The target is the molybdenum cofactor biosynthesis protein F N-terminal domain-containing protein from Crocinitomicaceae.

Target sequence: MKHLLLILPLTLLLLACGQNKTETHTKYPDKLIGMELNYSYSGGNEYVNRFSEEGLTYQFRSGSKPDKWWGPNPYNYMLSDGNEHIISWHEKGNGDFVTLIINLEKKTVIGSALVHGKKVHFQKAKLHYFKKF

Starting nanobody, numbered sequentially like the target: QVQLQESGGGLVQAGGSLRLSCTASGRIFSIYNMGWFRQAPGKDREFVAAISGDGDYTDNAGSVKGRFTISRDNAKNTVYLQMNSLKPEDTAVYYCAALSGFTLRNSDFYLYWGQGTQVTVSS

Predicted complex (target, then binder):
């Protein structure tokens, strides 16, 4: 009267190569369409941006017309290998070329602009929120 | 906060000159791009000139190009508007303003404003 209680659990493992077909990285909408972000630069300039099929619109929250929506500006988009959302556009009305580099995980925005074809400008901002609108 | 104070306005004959000054109280004046705007009675505020924080880029409205020169002295926290060949249509209240961004010609994007100084050009 002596049993060896050996559970053989197993082994198995041949799992599973076929299950790698799930999907891709769709954490955010393509070109961030339908999303709103809020960010401010250290000099006090604060923006709200919205991305849509019509383009980028934004509010300048720190100025005399904080509720006005500027744009829309058609924009180009790229996601970097470092998970940075890179957006560039020509600002209607003044011809400036603007680039934002958005890191949603680090909560940073880097802004770059070529102003009137001559002055290169860089600023760094803190991202306050990113949400659907 | 940045406080801006204009000076140097007054009455001048057409063809004359004035130099406006704007002194900032604050710490890091060089991070702000600076602009001059003007407003005549019954008109919208209009862009006159702007200068980058480091002073290496300037922009002038077409109506003052060749007559007005913007400059700055960051050691004195001061921006200047030299106004030459003044005309009666230059009569306005002139405002100094500070911008941390880059939208230099649009007054709606300026963060801090002076109270203005009157310039009157008689014919």
């Amino acid at each position: 009267m002596k049993h060896l209680l050996l559970i053989l659990p197993l082994t198995l493992l041949l799992l599973a190569c076929g299950q790698n077909k799930t999907e891709t990285h769709t954490k955010y909408p393509d070109k961030l369409i339908g999303m709103e972000l809020n960010y401010s630069y250290s000099g006090g300039n604060e923006y709200v941006n919205r991305f849509s099929e019509e383009g980028l619109t934004y509010q300048f929250r720190s100025g005399s017309k904080p509720d006005k929506w500027w744009g829309p500006n058609p924009y180009n988009y790229m996601l970097s290998d470092g998970n940075e959302h890179i957006i560039s556009w020509h600002e209607k009305g003044n011809g400036d070329f603007v680039t934002l580099i958005i890191n949603l995980e680090k909560k940073t925005v880097i802004g770059s602009a070529l102003v009137h074809g001559k002055k290169v400008h860089f600023q760094k901002a803190k991202l306050h929120y990113f949400k659907k609108f | 906060q940045v406080q801006l104070q204009e000076s140097g306005g007054g009455l001048v004959q057409a063809g004359g000159s004035l130099r406006l000054s704007c002194t900032a109280s604050g710490r890091i004046f060089s991070i702000y791009n600076m602009g001059w705007f003007r407003q005549a009675p019954g008109k919208d505020r209009e862009f006159v000139a702007a200068i980058s924080g480091d002073g290496d880029y300037t922009d002038n409205a077409g109506s003052v190009k060749g007559r007005f020169t913007i400059s700055r002295d960051n050691a004195k926290n001061t921006v200047y508007l030299q106004m030459n060949s003044l005309k009666p249509e230059d009569t306005a209240v002139y405002y100094c303003a500070a911008l941390s961004g880059f939208t230099l010609r649009n007054s709606d994007f300026y963060l801090y404003w002076g109270q203005g100084t009157q310039v009157t050009v008689s014919s």

All structures and binding outcomes here are predictions from modeled complexes, not measurements.

In the first step, given Y57V and D59E in CDR2, predicted binding drops sharply. The binder's Tyr57 hydrogen-bonds to target His116 and lies against His116, Lys118 and Lys119. The shorter valine loses both the hydrogen bond and the Lys119 contact, while Glu59 keeps the bond that Asp59 makes to His116. Reduced reach at 57 may contribute, but the paired edits cannot be judged separately. The starting design remains the baseline.

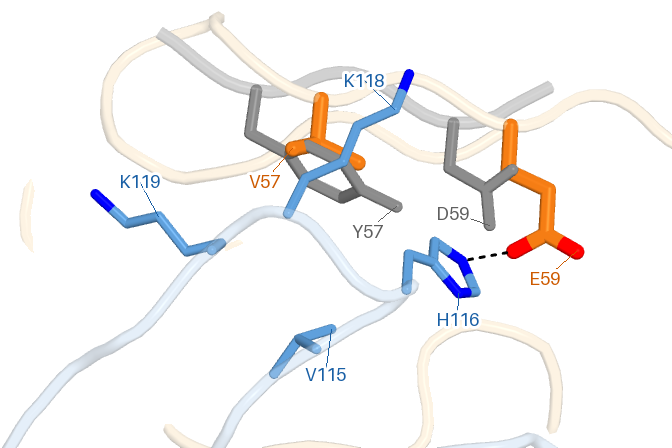
Y57V and D59E near target His116, Lys118 and Lys119, with old side chains gray, new ones orange and target residues blue. Each close-up shows one of several predicted models, with close polar atoms joined by dashes; some don't hold up in repeat predictions, and the text doesn't count them.

Given S52A in CDR2 and S100N in CDR3, the variant is expected to fall far short of the baseline. The binder's Ser52 rests against target Lys119, and its Ser100 sits on target Gly43 while hydrogen-bonding to Asn45 and Gln123. Asparagine is also polar, but its longer amide may not fit where a small hydroxyl does. The variant has no reliable modeled placement, so this remains a guess. Neither edit is kept.

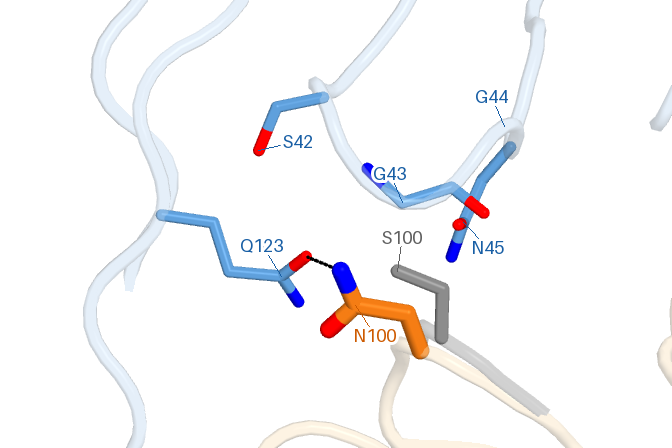
S100N beside target Gly43, Asn45 and Gln123.

Put simply, Y32W in CDR1 and Y57W in CDR2 are predicted to make the binder stick much less tightly. The binder's Tyr32 touches target Gly43 and hydrogen-bonds to its backbone, while Tyr57 bonds to target His116. Tryptophan removes the hydroxyl and adds bulk at both sites. Either could disturb the fit, but no dependable complex emerges to show how, and the baseline stands.

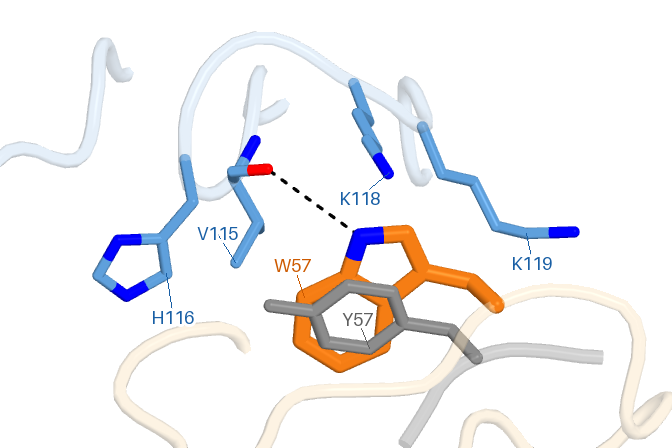
Y57W near target His116, Lys118 and Lys119.

Applied to the baseline, D108S and L111Y in CDR3 strongly disfavor predicted binding. The binder's Asp108 forms a salt bridge with target Lys65, hydrogen-bonds to Ser64 and touches Trp70. Its Leu111 nestles among target Gly44, Asn45, Phe60 and Ser62. Serine gives up the charge, and tyrosine may crowd a space that suits leucine. The variant's position on the target is uncertain, and both edits are dropped.

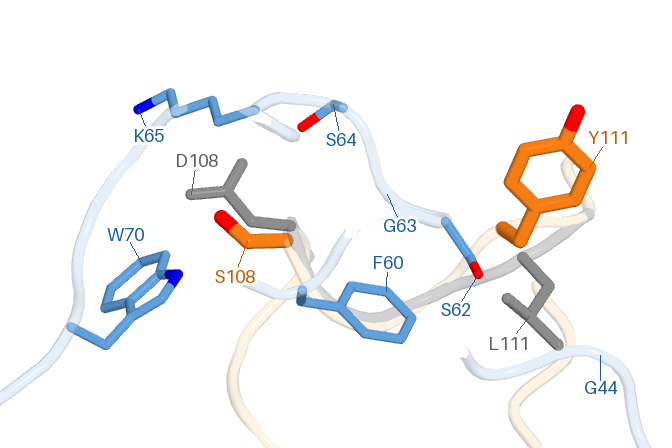
L111Y and D108S, with the variant laid onto the earlier design's pose, near target Phe60, Ser62, Ser64, Lys65 and Trp70.

With Y57R in CDR2 and L104V in CDR3, the modeled binder appears to underperform the baseline by a wide margin. Arginine brings positive charge to a site bordered by target Lys118 and Lys119, where repulsion is plausible. Valine shortens the binder's Leu104, which leans on target Val115. Without a trustworthy complex, neither explanation can be confirmed, and the pair is discarded.

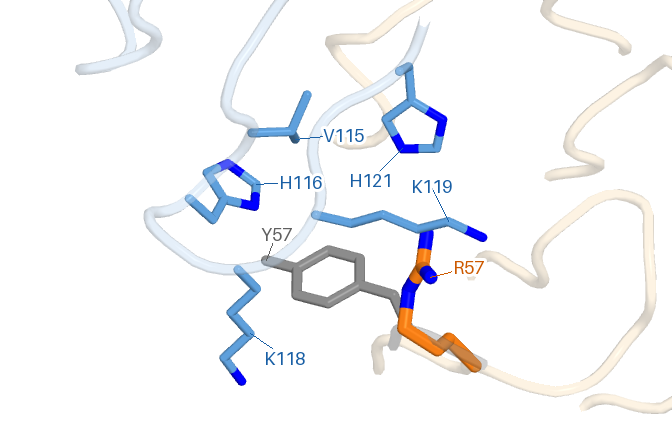
Y57R near target Val115, His116, Lys118 and Lys119.

The variant with Y57F in CDR2 and T103H in CDR3 is predicted to be affinity-enhancing. The binder's Phe57 gives up tyrosine's hydrogen bond but still lies against target His116 and Lys118. Thr103 only grazes target Asn94, whereas His103 hydrogen-bonds to target Tyr58, presses on Glu91 and bonds through its backbone to Asp96. The binder's neighboring Phe102 also gains target Glu91 while leaving His121. The new polar contacts at 103 are a likely source of the gain, though that edit is not tested alone. This variant becomes the baseline.

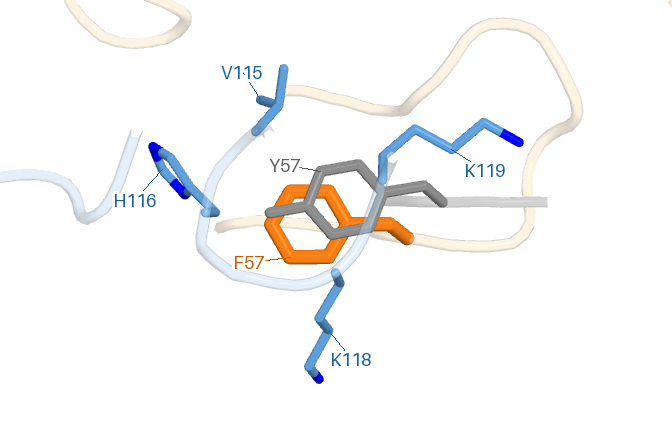
Y57F beside target His116, Lys118 and Lys119.

Given F57H in CDR2 and G101M in CDR3, predicted binding stays about level. The binder's His57 contacts target Lys118 and Lys119 but lets go of His116. Met101 reaches target Tyr41 and Gln123, where glycine only skims the surface. Meanwhile, the binder's Asp108 loses its backbone hydrogen bond to target Ser64. Gains and losses may cancel, and the baseline is unchanged.

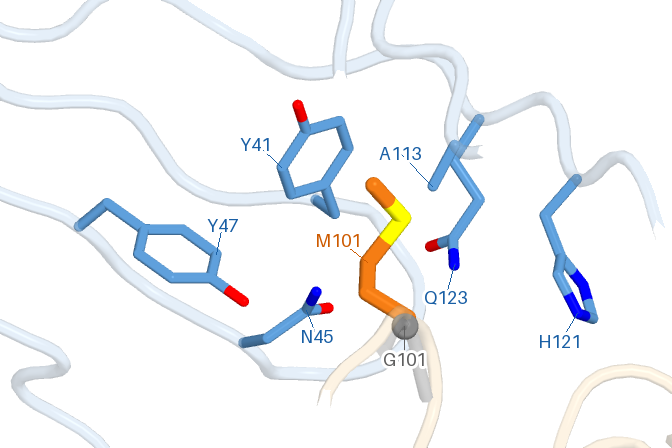
G101M near target Tyr41, His121 and Gln123.

Given D59L in CDR2 and L111I in CDR3, the variant is expected to surpass the baseline. The binder's Leu59 rests on target His116 without aspartate's hydrogen bond, and Ile111 keeps leucine's partners, target Gly44, Asn45, Phe60 and Ser62. No new contact explains the improvement. A nonpolar side chain may be easier to bury against the histidine ring, or isoleucine may fit its recess more snugly. Both edits are carried forward.

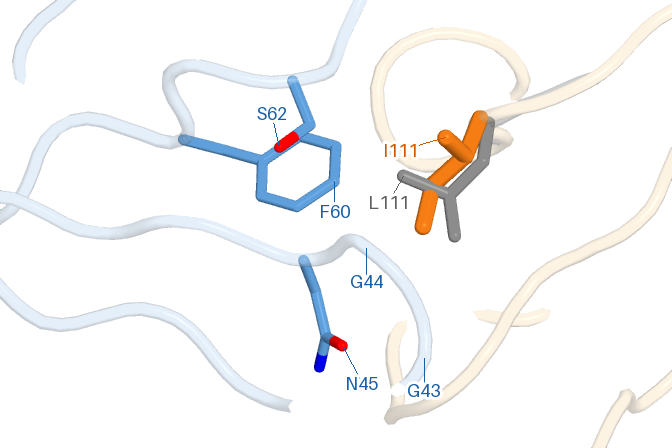
L111I among target Gly44, Asn45, Phe60 and Ser62.

Put simply, R27L in CDR1 and F109L in CDR3 are predicted to loosen the binder's hold greatly. Its Arg27 hydrogen-bonds to the backbone of target Ser42, which a leucine side chain cannot do. Its Phe109 sits against an aromatic cluster of target Tyr58, Phe60 and Trp70, and leucine offers those rings a smaller surface with no flat face. The model finds no convincing placement, so the edits are set aside.

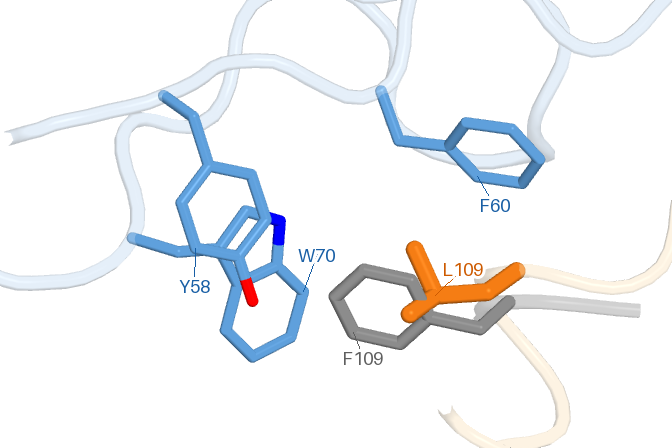
F109L beside target Tyr58, Phe60 and Trp70.

Applied to the baseline, L59D in CDR2 and L99P at the base of CDR3 heavily disfavor computed binding. The restored Asp59 hardly reaches target His116, which leucine contacts steadily. The binder's Leu99 has no lasting target contact, and Pro99 merely brushes target Gly43 and Asn45. Next door, however, the binder's Ser100 loses its contact with Gly43 and its hydrogen bond to target Gln123. Proline restricts the backbone and may distort the loop, so this is no clean test of position 59. The baseline holds.

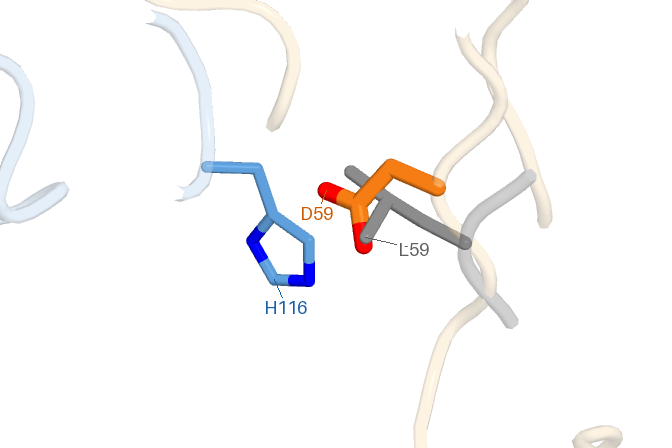
L59D next to target His116.

With D54H and F57N in CDR2, the binder appears in the model to underperform the baseline. Replacing its Asp54 removes a salt bridge with target Lys119, and His54 only just meets target His121. Asn57 finds a hydrogen bond to the backbone of target Val115 and keeps Lys118, but no longer covers His116 or Lys119. The new bond apparently does not repay the lost charge pairing and nonpolar surface. Neither edit is adopted.

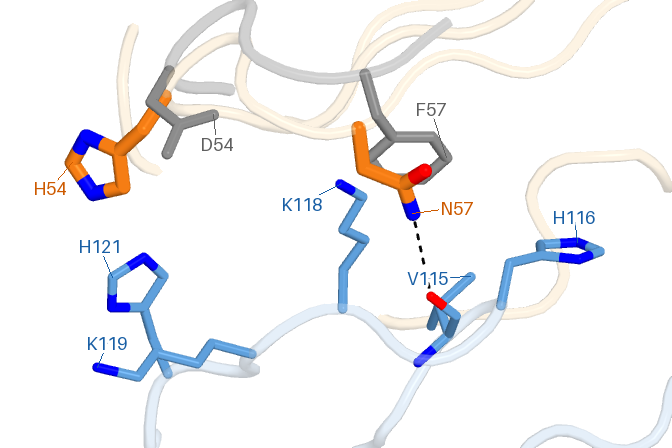
F57N and D54H near target Val115, His116, Lys118, Lys119 and His121.

The variant with D108L and I111Q in CDR3 is predicted to be strongly affinity-lowering. Leucine cannot reproduce the binder's side-chain bonds from Asp108 to target Ser64 and Lys65. Glutamine puts a polar amide where Ile111 meets target Phe60. Both sites plausibly receive mismatched chemistry, although the complex is too uncertain to inspect. The baseline is retained.

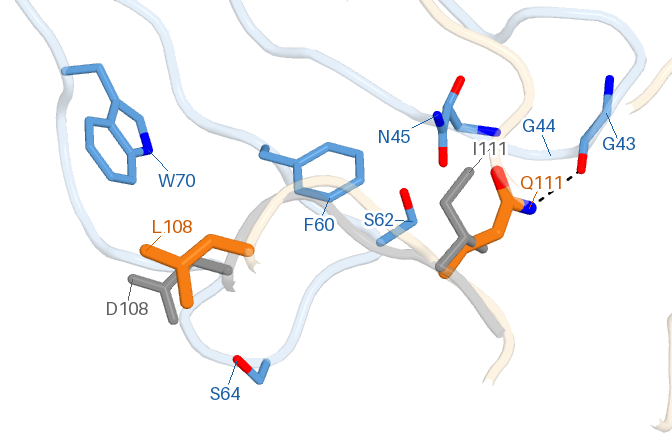
I111Q and D108L near target Phe60, Ser62, Ser64 and Trp70.

Given Y32F in CDR1 and D108F in CDR3, predicted binding drops. Lacking the hydroxyl, the binder's Phe32 loses the backbone hydrogen bond to target Gly43 and scarcely touches it. Phe108 still lies against target Lys65 and Trp70, but has neither the salt bridge nor the hydrogen bond to Ser64. The binder's Phe102 also changes partners. Nonpolar contact seems an incomplete substitute for these polar bonds, and the edits are left behind.

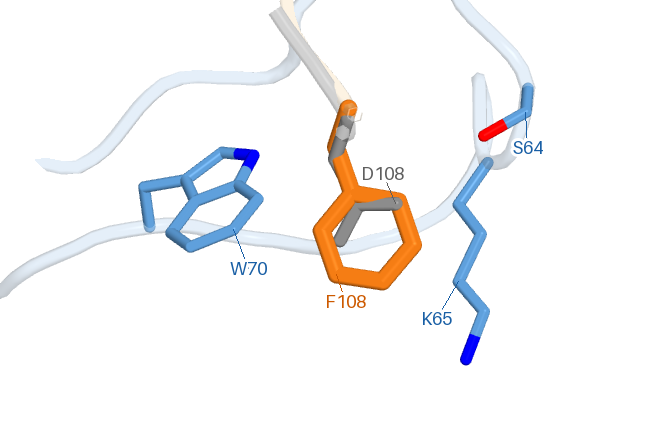
D108F beside target Ser64, Lys65 and Trp70.

Given L59R in CDR2 and F109I in CDR3, the variant is expected to bind far more weakly than the baseline. Arginine replaces the binder's nonpolar contact on target His116 with a long, charged side chain. Isoleucine stays hydrophobic but lacks a ring to set against target Tyr58, Phe60 and Trp70. No credible complex is obtained, though the result echoes the step containing F109L. The baseline stays.

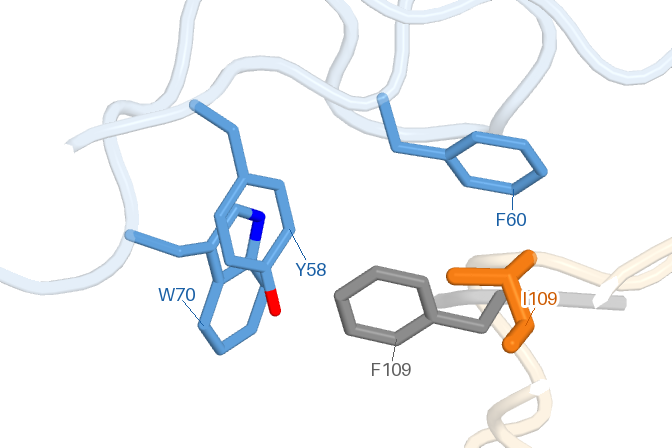
F109I facing target Tyr58, Phe60 and Trp70.

Put simply, S100N and F109K in CDR3 are expected to make the binder stick far less tightly. Asparagine again enlarges the small serine that bonds to target Asn45 and Gln123, and lysine puts a charge into the target's aromatic cluster. The binding arrangement is unresolved. Both positions also change in earlier variants with steep predicted losses, so neither edit can take sole blame, and neither is kept.

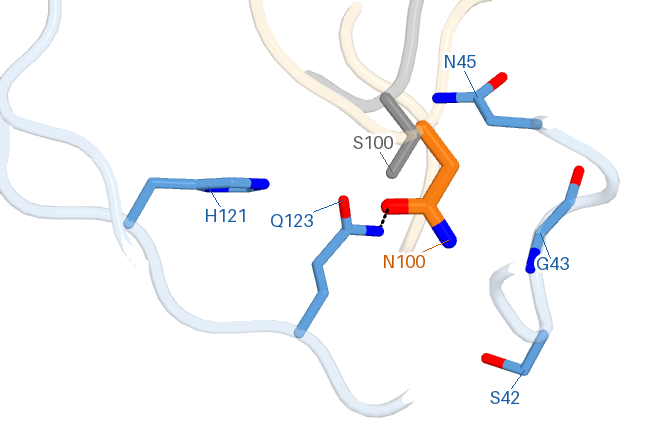
S100N near target Gly43, Asn45 and Gln123.

Applied to the baseline, F57L in CDR2 and L99Q at the base of CDR3 favor predicted binding. The binder's Leu57 touches target His116, Lys118 and Lys119 just as phenylalanine does, so a ring appears unnecessary here. Gln99, like leucine, makes no persistent target contact. Elsewhere, the binder's Ser100 adds hydrogen bonds to target Asn45 and Gln123, and its Arg105 bonds to target His116. Its Asp56 loses a salt bridge to target Lys119, and Ser100 eases off Gly43. The benefit may therefore be indirect, through loop positioning. Both edits are kept.

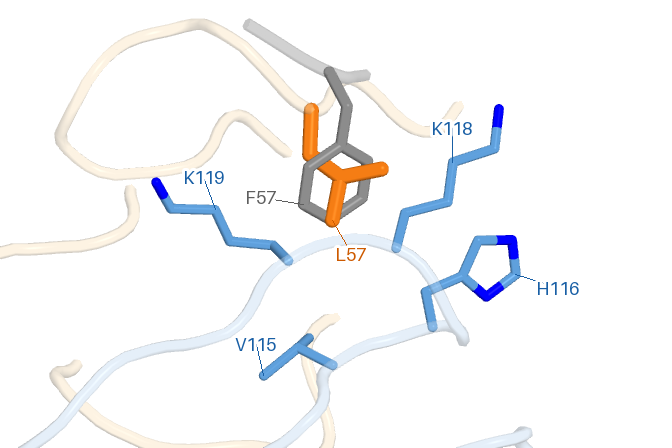
F57L against target His116, Lys118 and Lys119.

This variant is the best overall. It differs from the start by Y57L, D59L, L99Q, T103H and L111I, has a confidently modeled interface, and is predicted to bind far better.

Final sequence: QVQLQESGGGLVQAGGSLRLSCTASGRIFSIYNMGWFRQAPGKDREFVAAISGDGDLTLNAGSVKGRFTISRDNAKNTVYLQMNSLKPEDTAVYYCAAQSGFHLRNSDFYIYWGQGTQVTVSS

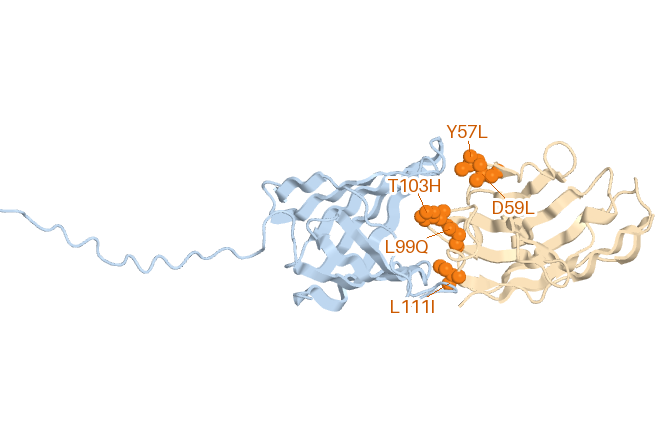
The whole final complex, with the target pale blue, the binder pale orange and side chains that differ from the start as orange spheres.

Because every step pairs edits, the preferences at single positions are inferences. The predictions favor a binder whose CDR3 carries most of the interface. They favor phenylalanine at 109 against target Tyr58, Phe60 and Trp70, a compact aliphatic residue at 111 beside target Phe60, and aspartate at 108 for target Ser64 and Lys65. A small serine at 100 suits target Asn45 and Gln123. Histidine at 103 hydrogen-bonds to target Tyr58, Glu91, Asn94 and Asp96, while the binder's Phe102, never varied, fills the space beside target Tyr47, Tyr58 and Val98.

In CDR2, the predictions favor leucines at 57 and 59 along target His116 and, for 57, the neighboring lysines, with aspartate at 54 paired to target Lys119. In CDR1, they favor keeping Arg27 and Tyr32 bonded to the backbone of target Ser42 and Gly43. They argue against losing the charge at 54 or 108, removing the ring at 109, enlarging 100, placing tyrosine or glutamine at 111, introducing proline at 99, and putting arginine at 57 or 59. At 57, both short valine and bulky tryptophan accompany large predicted losses, which points to a side chain of moderate size with enough reach to span the site.